Tuning an antibody against a maltogenic amylase C-terminal domain protein

The target is a Dyadobacter protein containing a maltogenic amylase C-terminal domain: MESLSDTHSFADIFGIGDGCFVKLRPAEMERLNALVQARPILTHGEFYIRATSLNGVDFVIPETDTLAEHNVIAWSRILDGKEVLCAVNIGEQHHAVLYVTIDNALHEINSRMRCLYASEISPAELNIEVRNGKSIRLTIPPHALVIYE

The starting binder is an antibody Fv: VH: DVQLQESGPSLVKPSQTLSLTCSVTGDPSIIHDLSWIRKFPGNRLEYMGYVDKSGETNYNPSLKSRISITRDTSKNQYYLDLNSVTTEDTATYYCANWDLSYWGQGTLVTVSA VL: DIVLTQSPATLSVTPGNSVSLSCRASQSIFDYLHWYQQKSHESPRLLIKFANELESGIPSRFSGSGSGTDFTLSINSVETEDFGMYFCQQSLLRPLTFGGGTKLEIK

Here is the predicted structure of the unmutated complex.
Amino acid sequence: MESLSDTHSFADIFGIGDGCFVKLRPAEMERLNALVQARPILTHGEFYIRATSLNGVDFVIPETDTLAEHNVIAWSRILDGKEVLCAVNIGEQHHAVLYVTIDNALHEINSRMRCLYASEISPAELNIEVRNGKSIRLTIPPHALVIYE
Amino acid sequence: DVQLQESGPSLVKPSQTLSLTCSVTGDPSIIHDLSWIRKFPGNRLEYMGYVDKSGETNYNPSLKSRISITRDTSKNQYYLDLNSVTTEDTATYYCANWDLSYWGQGTLVTVSA
Amino acid sequence: DIVLTQSPATLSVTPGNSVSLSCRASQSIFDYLHWYQQKSHESPRLLIKFANELESGIPSRFSGSGSGTDFTLSINSVETEDFGMYFCQQSLLRPLTFGGGTKLEIK
Repeated sequence: MESLSDTHSFADIFGIGDGCFVKLRPAEMERLNALVQARPILTHGEFYIRATSLNGVDFVIPETDTLAEHNVIAWSRILDGKEVLCAVNIGEQHHAVLYVTIDNALHEINSRMRCLYASEISPAELNIEVRNGKSIRLTIPPHALVIYE
Repeated sequence: DVQLQESGPSLVKPSQTLSLTCSVTGDPSIIHDLSWIRKFPGNRLEYMGYVDKSGETNYNPSLKSRISITRDTSKNQYYLDLNSVTTEDTATYYCANWDLSYWGQGTLVTVSA
Repeated sequence: DIVLTQSPATLSVTPGNSVSLSCRASQSIFDYLHWYQQKSHESPRLLIKFANELESGIPSRFSGSGSGTDFTLSINSVETEDFGMYFCQQSLLRPLTFGGGTKLEIK
């Protein structure tokens, strides 16, 4: 039986739907909680589930009863014309490699998003590509969370 | 299409400042952030740093005390200054977009007395 | 800094034969490894990004493989226009770093 004293699941922290749970190491969870307290956009921004693609051409939006596709839950929050993109690999053994859509109007092509948080190592910046609108390519370790802005 | 072209002196004396310009022509909207890279004799490449659209920079720590990368948005030009050069700074200098998918032609700069 | 070690330093090949070039990273860079070609008197040209994604306009005889620390660029049936220098480059950590290069030359 899972302990409900772990009420700080990703659903609780980010205000997203059920099924988003990855247990981070204590230090990474502490950093995440501090970030969420410091950045209202992460919980108060308008919520968007993001489509993903393994090949950068065929994009899929998750079914409504799960938020995951390709073992990844990807969402963004938009507040005051700014977007943060969040993605978590809920898979246990393999890195997730995929393209994730972002807002088409808030970003310029050939610009970049900067890493705001990563529970494991992740690039400091990633290019925005023109794929199904605008998207970024992520490689996410097992049980890792990344946040880009 | 976009074109990147490096320009500046081909010979610089030791202890002087090496100053180069990268001019962006064609469709400059393709270039948001601009990087400088150099290739030494012997084919070793070194990433030097970038300047972003807002003017913020990130420099290779090996050059941090000597390098300055700036931009002039009205001219679509980017500038590299490398202070206190030695013969070890002899290289072909390139500008490129941030992800290094578009490169200029390069300009050889020789540091020699 | 992440060190990329390319081998061999020089590779001699007869046109029509296939070759593989190696790049080894000093730590895992996942798939954040890119390959460039530089012919004499030209600037570097991006061939492959993210270890195995062929850049638009690059002939299909080029392919890339690997992840983590060991990466390979393969050229199937080398053509005379393929001779020159090949560099790998990593984009996981700052500063961005390049391998020392492999010179592909005619045998």

The site spans strands and loops. The heavy chain meets target residues E108 to R112, E125 and N127, while the light chain covers I121 to P123, R137 and T139. Binder residues are labelled heavy or light, and unlabelled ones belong to the target. Numbering is sequential along each chain.

All structures and outcomes here are computed predictions, untested by experiment. Each round modifies the best design so far, called the template.

Round 1 tries heavy H32Y, light D31K and light L93D. The histidine hydrogen-bonds to E108 and the I109 backbone, the aspartate pairs with R137, and the leucine rests on I121. The predicted call is much weaker binding. No reliable pose emerges, though lysine beside R137 plausibly turns attraction into repulsion.

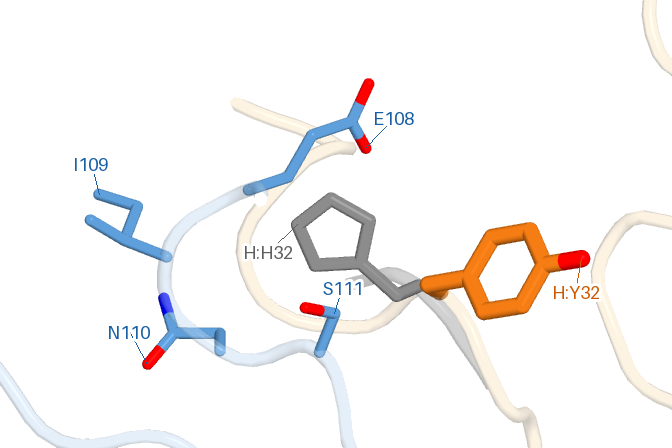
Heavy H32Y is overlaid on the template's pose near E108 to S111, with the old side chain gray, the new orange and target residues blue. Only one of the repeated predictions is pictured each time, with dashes for its possible hydrogen bonds; some don't hold up in repeat predictions, and the text doesn't count them.

Round 2 makes heavy D33I, heavy Y50F and light S91T. The aspartate forms a salt bridge with R112, the tyrosine touches R112 and hydrogen-bonds to E125, and the serine grazes P123. Once these are made, the binder is expected to grip more tightly, and it becomes the template. The isoleucine lies against S111 and R112, the phenylalanine meets R112 and E125, and the threonine still only grazes P123. Heavy E56 gains salt bridges to R112 and R114, so the design may be adding nonpolar contact while keeping R112's charge balanced.

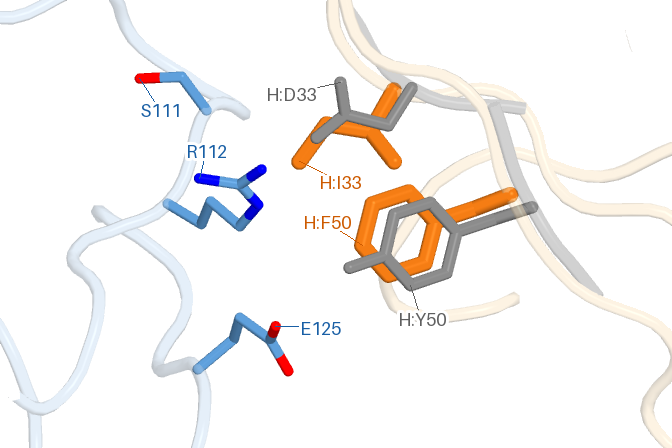
Heavy Y50F and D33I are shown with S111, R112 and E125.

Round 3 combines heavy I33T, F50Y and K53F. The first two positions flank R112, and the lysine pairs with E108. With these in place, predicted binding falls sharply. Threonine hydrogen-bonds to R112 and tyrosine to E125, but heavy F53 finds no lasting partner and heavy E56 loses R112. The new hydrogen bonds apparently cannot repay the lost packing and salt bridges.

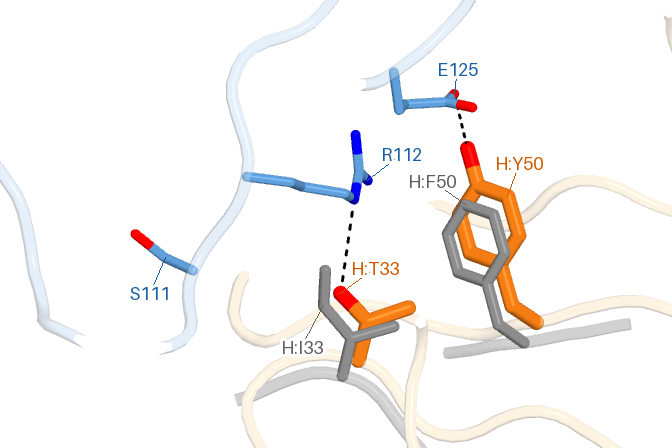
Heavy F50Y and I33T appear beside S111, R112 and E125.

Round 4 tests heavy D99W, replacing an aspartate that now only brushes N127. Carrying it, the binder improves in modelled binding and becomes the template. Tryptophan settles against N127, and light K49 gains a salt bridge to E129. The broad ring probably supplies contact that aspartate was not making in this setting.

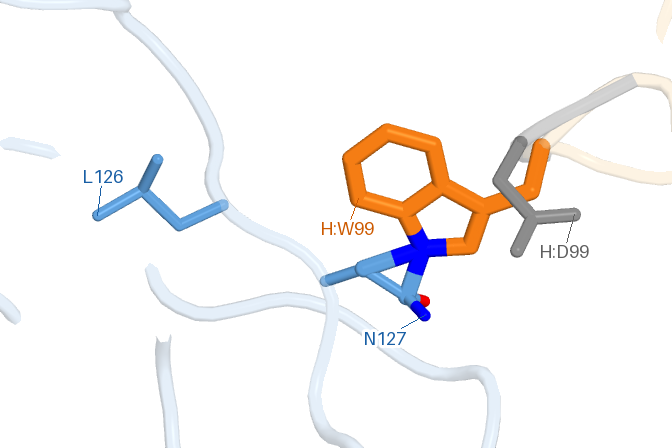
Heavy D99W is shown with L126 and N127.

Round 5 tries heavy F50Y alone, adding a hydroxyl to the ring against R112. The predicted interaction roughly matches the template's, so phenylalanine stays. Tyrosine hydrogen-bonds to R112 and E125, and heavy D52 gains R114, but heavy E56 loses R112 and heavy I33 loses S111. The trades seem to cancel, which suggests that round 3 suffered from its other substitutions.

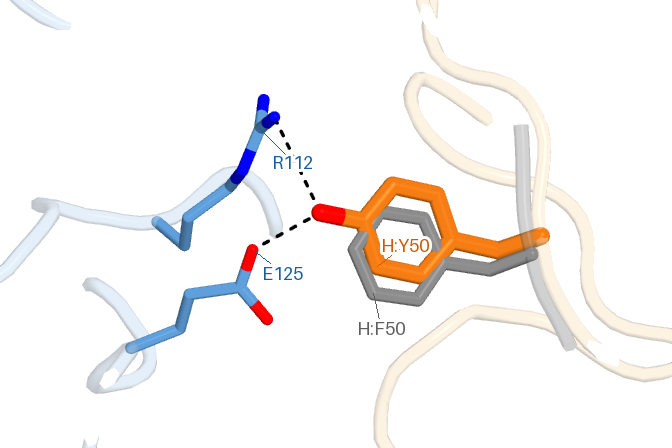
Heavy F50Y appears with R112 and E125.

Round 6 brings heavy H32Y, heavy I33R and light D31K. The histidine lies along E108 to S111, the isoleucine touches S111 and R112, and the aspartate holds R137 and T139. The prediction is a large loss of binding. The variant cannot be placed with confidence, but each new positive charge would face a target arginine, a likely source of repulsion.

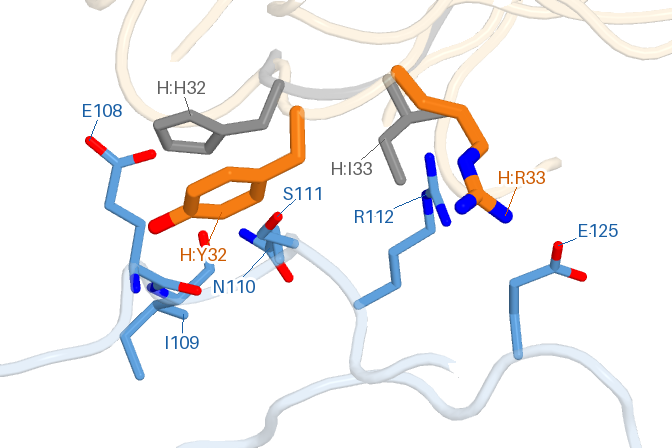
Heavy H32Y and I33R are overlaid on the template's pose near E108 to R112 and E125.

Round 7 makes light D31A, F50Y and R94I. The aspartate and phenylalanine both meet R137, while the arginine touches A124 and pairs with E125. After these substitutions, the expected grip is far looser. Tyrosine keeps R137 and adds a hydrogen bond to E129, but alanine and isoleucine hardly reach the target. Removing their predecessors' salt bridges is the likely cost.

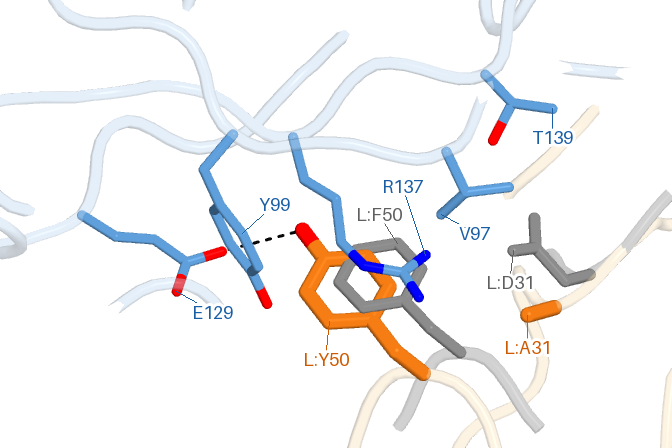
Light F50Y and D31A are shown near E129, R137 and T139.

Round 8 tries light F50Y, L92K and R94T. The ring leans on R137, the leucine covers I121 to P123, and the arginine bridges to E125. With these in place, computed binding drops steeply. Tyrosine and lysine preserve the packing, and the lysine's backbone hydrogen-bonds to that of A124, but threonine makes no stable contact. Losing the E125 bridge is again a suspect, although rounds 7 and 8 also share light F50Y.

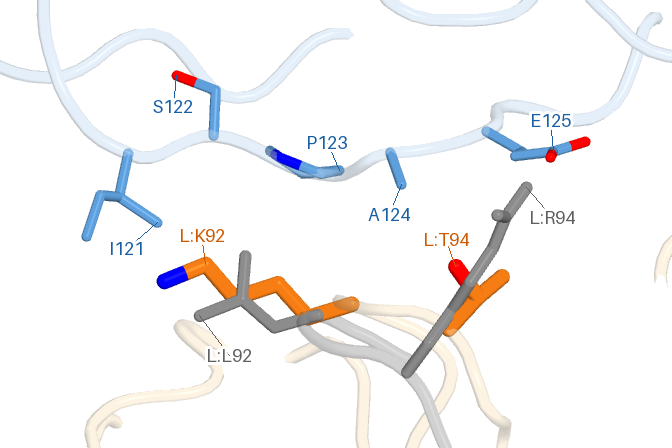
Light L92K and R94T appear along I121 to E125.

Round 9 combines heavy I30A, heavy E56K and light F50E. The isoleucine skims N110, the glutamate pairs with R112 and R114, and the phenylalanine rests on R137. Carrying these, the binder is severely impaired in predicted binding. No dependable pose shows why, but reversing a charge beside the arginines and removing the ring from R137 could both hurt.

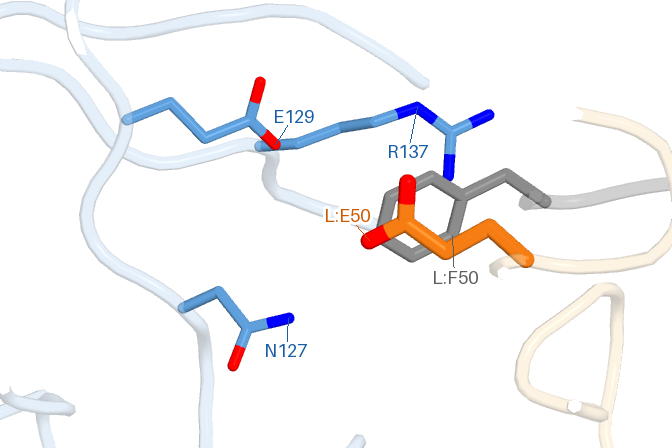
Light F50E is shown with N127, E129 and R137.

Round 10 makes heavy F50Y, heavy E56D and light D31R. The phenylalanine touches R112, the glutamate bridges to R112 and R114, and the aspartate bridges to R137. The modelled interaction is far weaker than the template's, and its geometry is uncertain. Since heavy F50Y alone changes little, suspicion falls on the shorter acid and on placing arginine opposite R137.

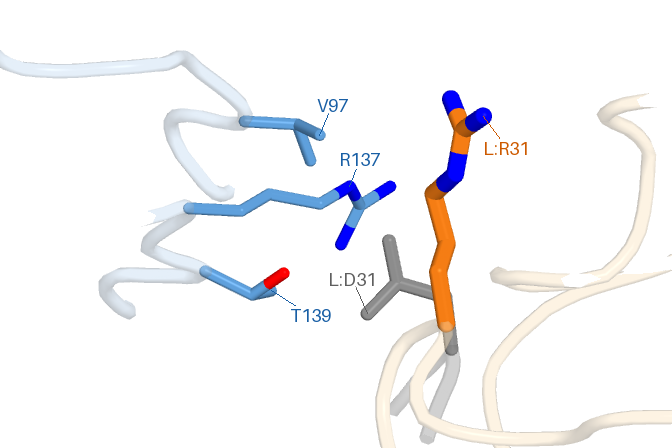
Light D31R is overlaid on the template's pose near V97, R137 and T139.

Round 11 tests heavy W99I, light F30Y and light D31V. The tryptophan covers N127, the phenylalanine touches H95, T139 and P141, and the aspartate engages R137 and T139. The predicted call is greatly reduced binding. There is no trustworthy pose to inspect; valine's inability to pair with R137 is one possible cause.

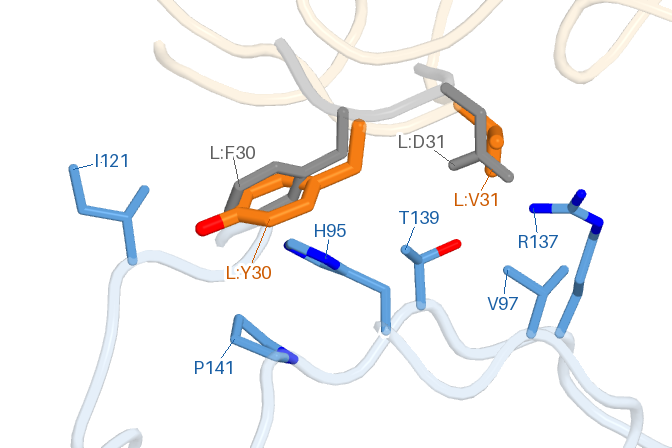
Light F30Y and D31V are overlaid on the template's pose near H95, I121, R137, T139 and P141.

Round 12 applies heavy F50Y, heavy W99D and light T91S, whose current residues touch R112, N127 and, faintly, P123. Once these starting residues return, the binder is expected to hold far more loosely. Tyrosine hydrogen-bonds to E125 and aspartate to N127, serine grazes P123, and light K49 loses its bridge to E129. That loss may contribute, but the contacts do not readily explain so large a drop.

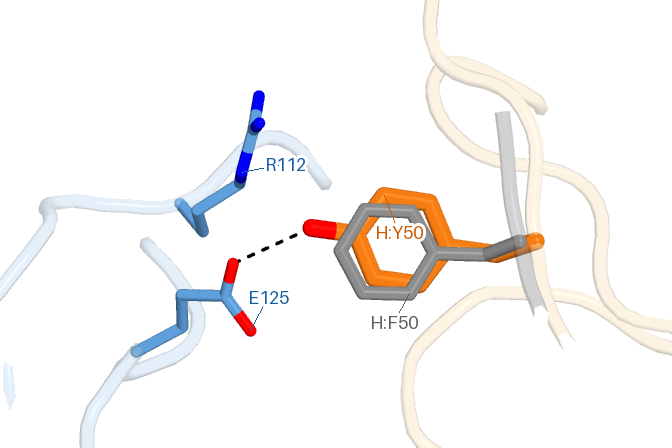
Heavy F50Y is drawn beside R112 and E125.

Round 13 combines heavy W98F, heavy W99D and light F30Y. Both tryptophans touch N127, the first also meets E125, and the phenylalanine sits against H95, T139 and P141. With these in place, predicted binding rises, giving a new template. Heavy F98 keeps its position's contacts and adds R112, heavy D99 hydrogen-bonds to N127, and heavy D52 gains a bridge to R114. Light Y30 adds packing against I121 and a hydrogen bond to its backbone. Better-fitting rings may explain the gain, though no substitution is tested alone.

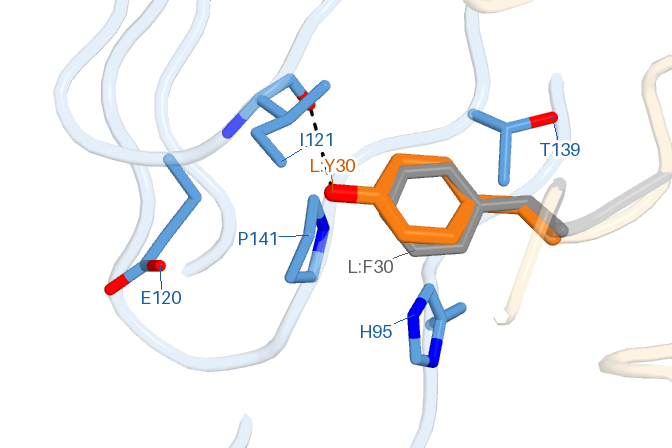
Light F30Y is shown with H95, E120, I121, T139 and P141.

Round 14 tries light D31T, replacing the aspartate that pairs with R137 and hydrogen-bonds to T139. The predicted interaction is weaker than the template's, so aspartate stays. Threonine hydrogen-bonds to R137 but gives up the salt bridge and the T139 contacts. This single change suggests that a neutral polar group cannot fully replace the acid.

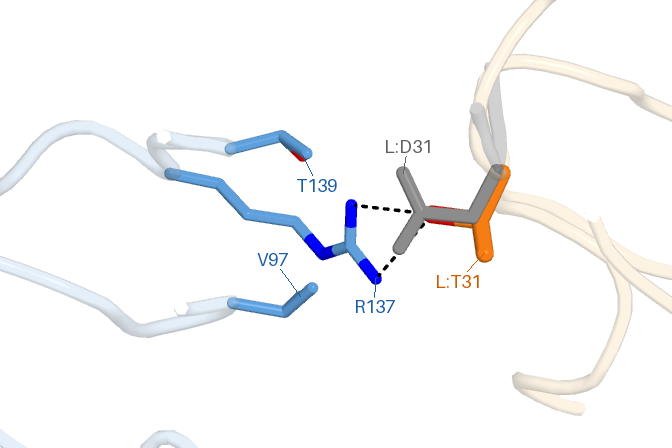
Light D31T appears with V97, R137 and T139.

The best design comes from round 13 and is predicted to bind far better than the start. It carries heavy D33I, Y50F and W98F with light F30Y and S91T, while heavy position 99 is back to aspartate: VH: DVQLQESGPSLVKPSQTLSLTCSVTGDPSIIHILSWIRKFPGNRLEYMGFVDKSGETNYNPSLKSRISITRDTSKNQYYLDLNSVTTEDTATYYCANFDLSYWGQGTLVTVSA VL: DIVLTQSPATLSVTPGNSVSLSCRASQSIYDYLHWYQQKSHESPRLLIKFANELESGIPSRFSGSGSGTDFTLSINSVETEDFGMYFCQQTLLRPLTFGGGTKLEIK

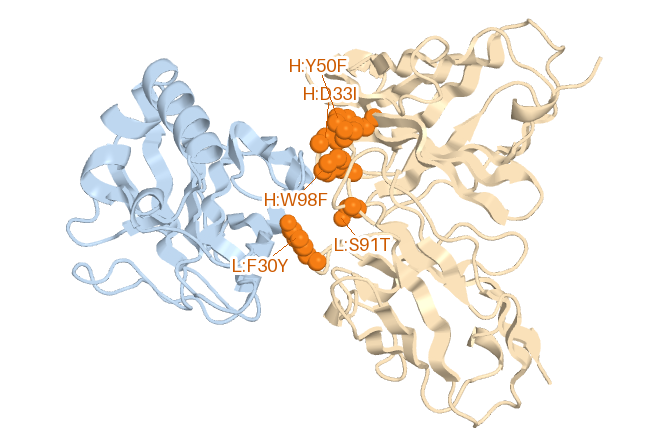
The final complex shows the target in pale blue, the binder in pale orange and side chains that differ from the start as orange spheres.

The predictions favor acids facing this target's arginines: light D31 at R137, light E53 at R131 and R137, and heavy D52 and E56 at R112 and R114. Light D31 has the clearest support, since every variant replacing it fares worse. Light R94 at E125 and heavy H32 at E108 also look worth keeping, though they change only alongside other substitutions.

Around those charges, the favored design puts nonpolar heavy I33, F50 and F98 against R112, light F50 against R137, and light Y30, L92 and L93 around I121. Heavy position 50 tolerates tyrosine, and heavy position 99 can meet N127 with tryptophan or aspartate, apparently depending on its neighbors. Above all, the predictions argue against placing positive charges opposite the target's arginines or giving up the light chain's salt bridges for neutral side chains.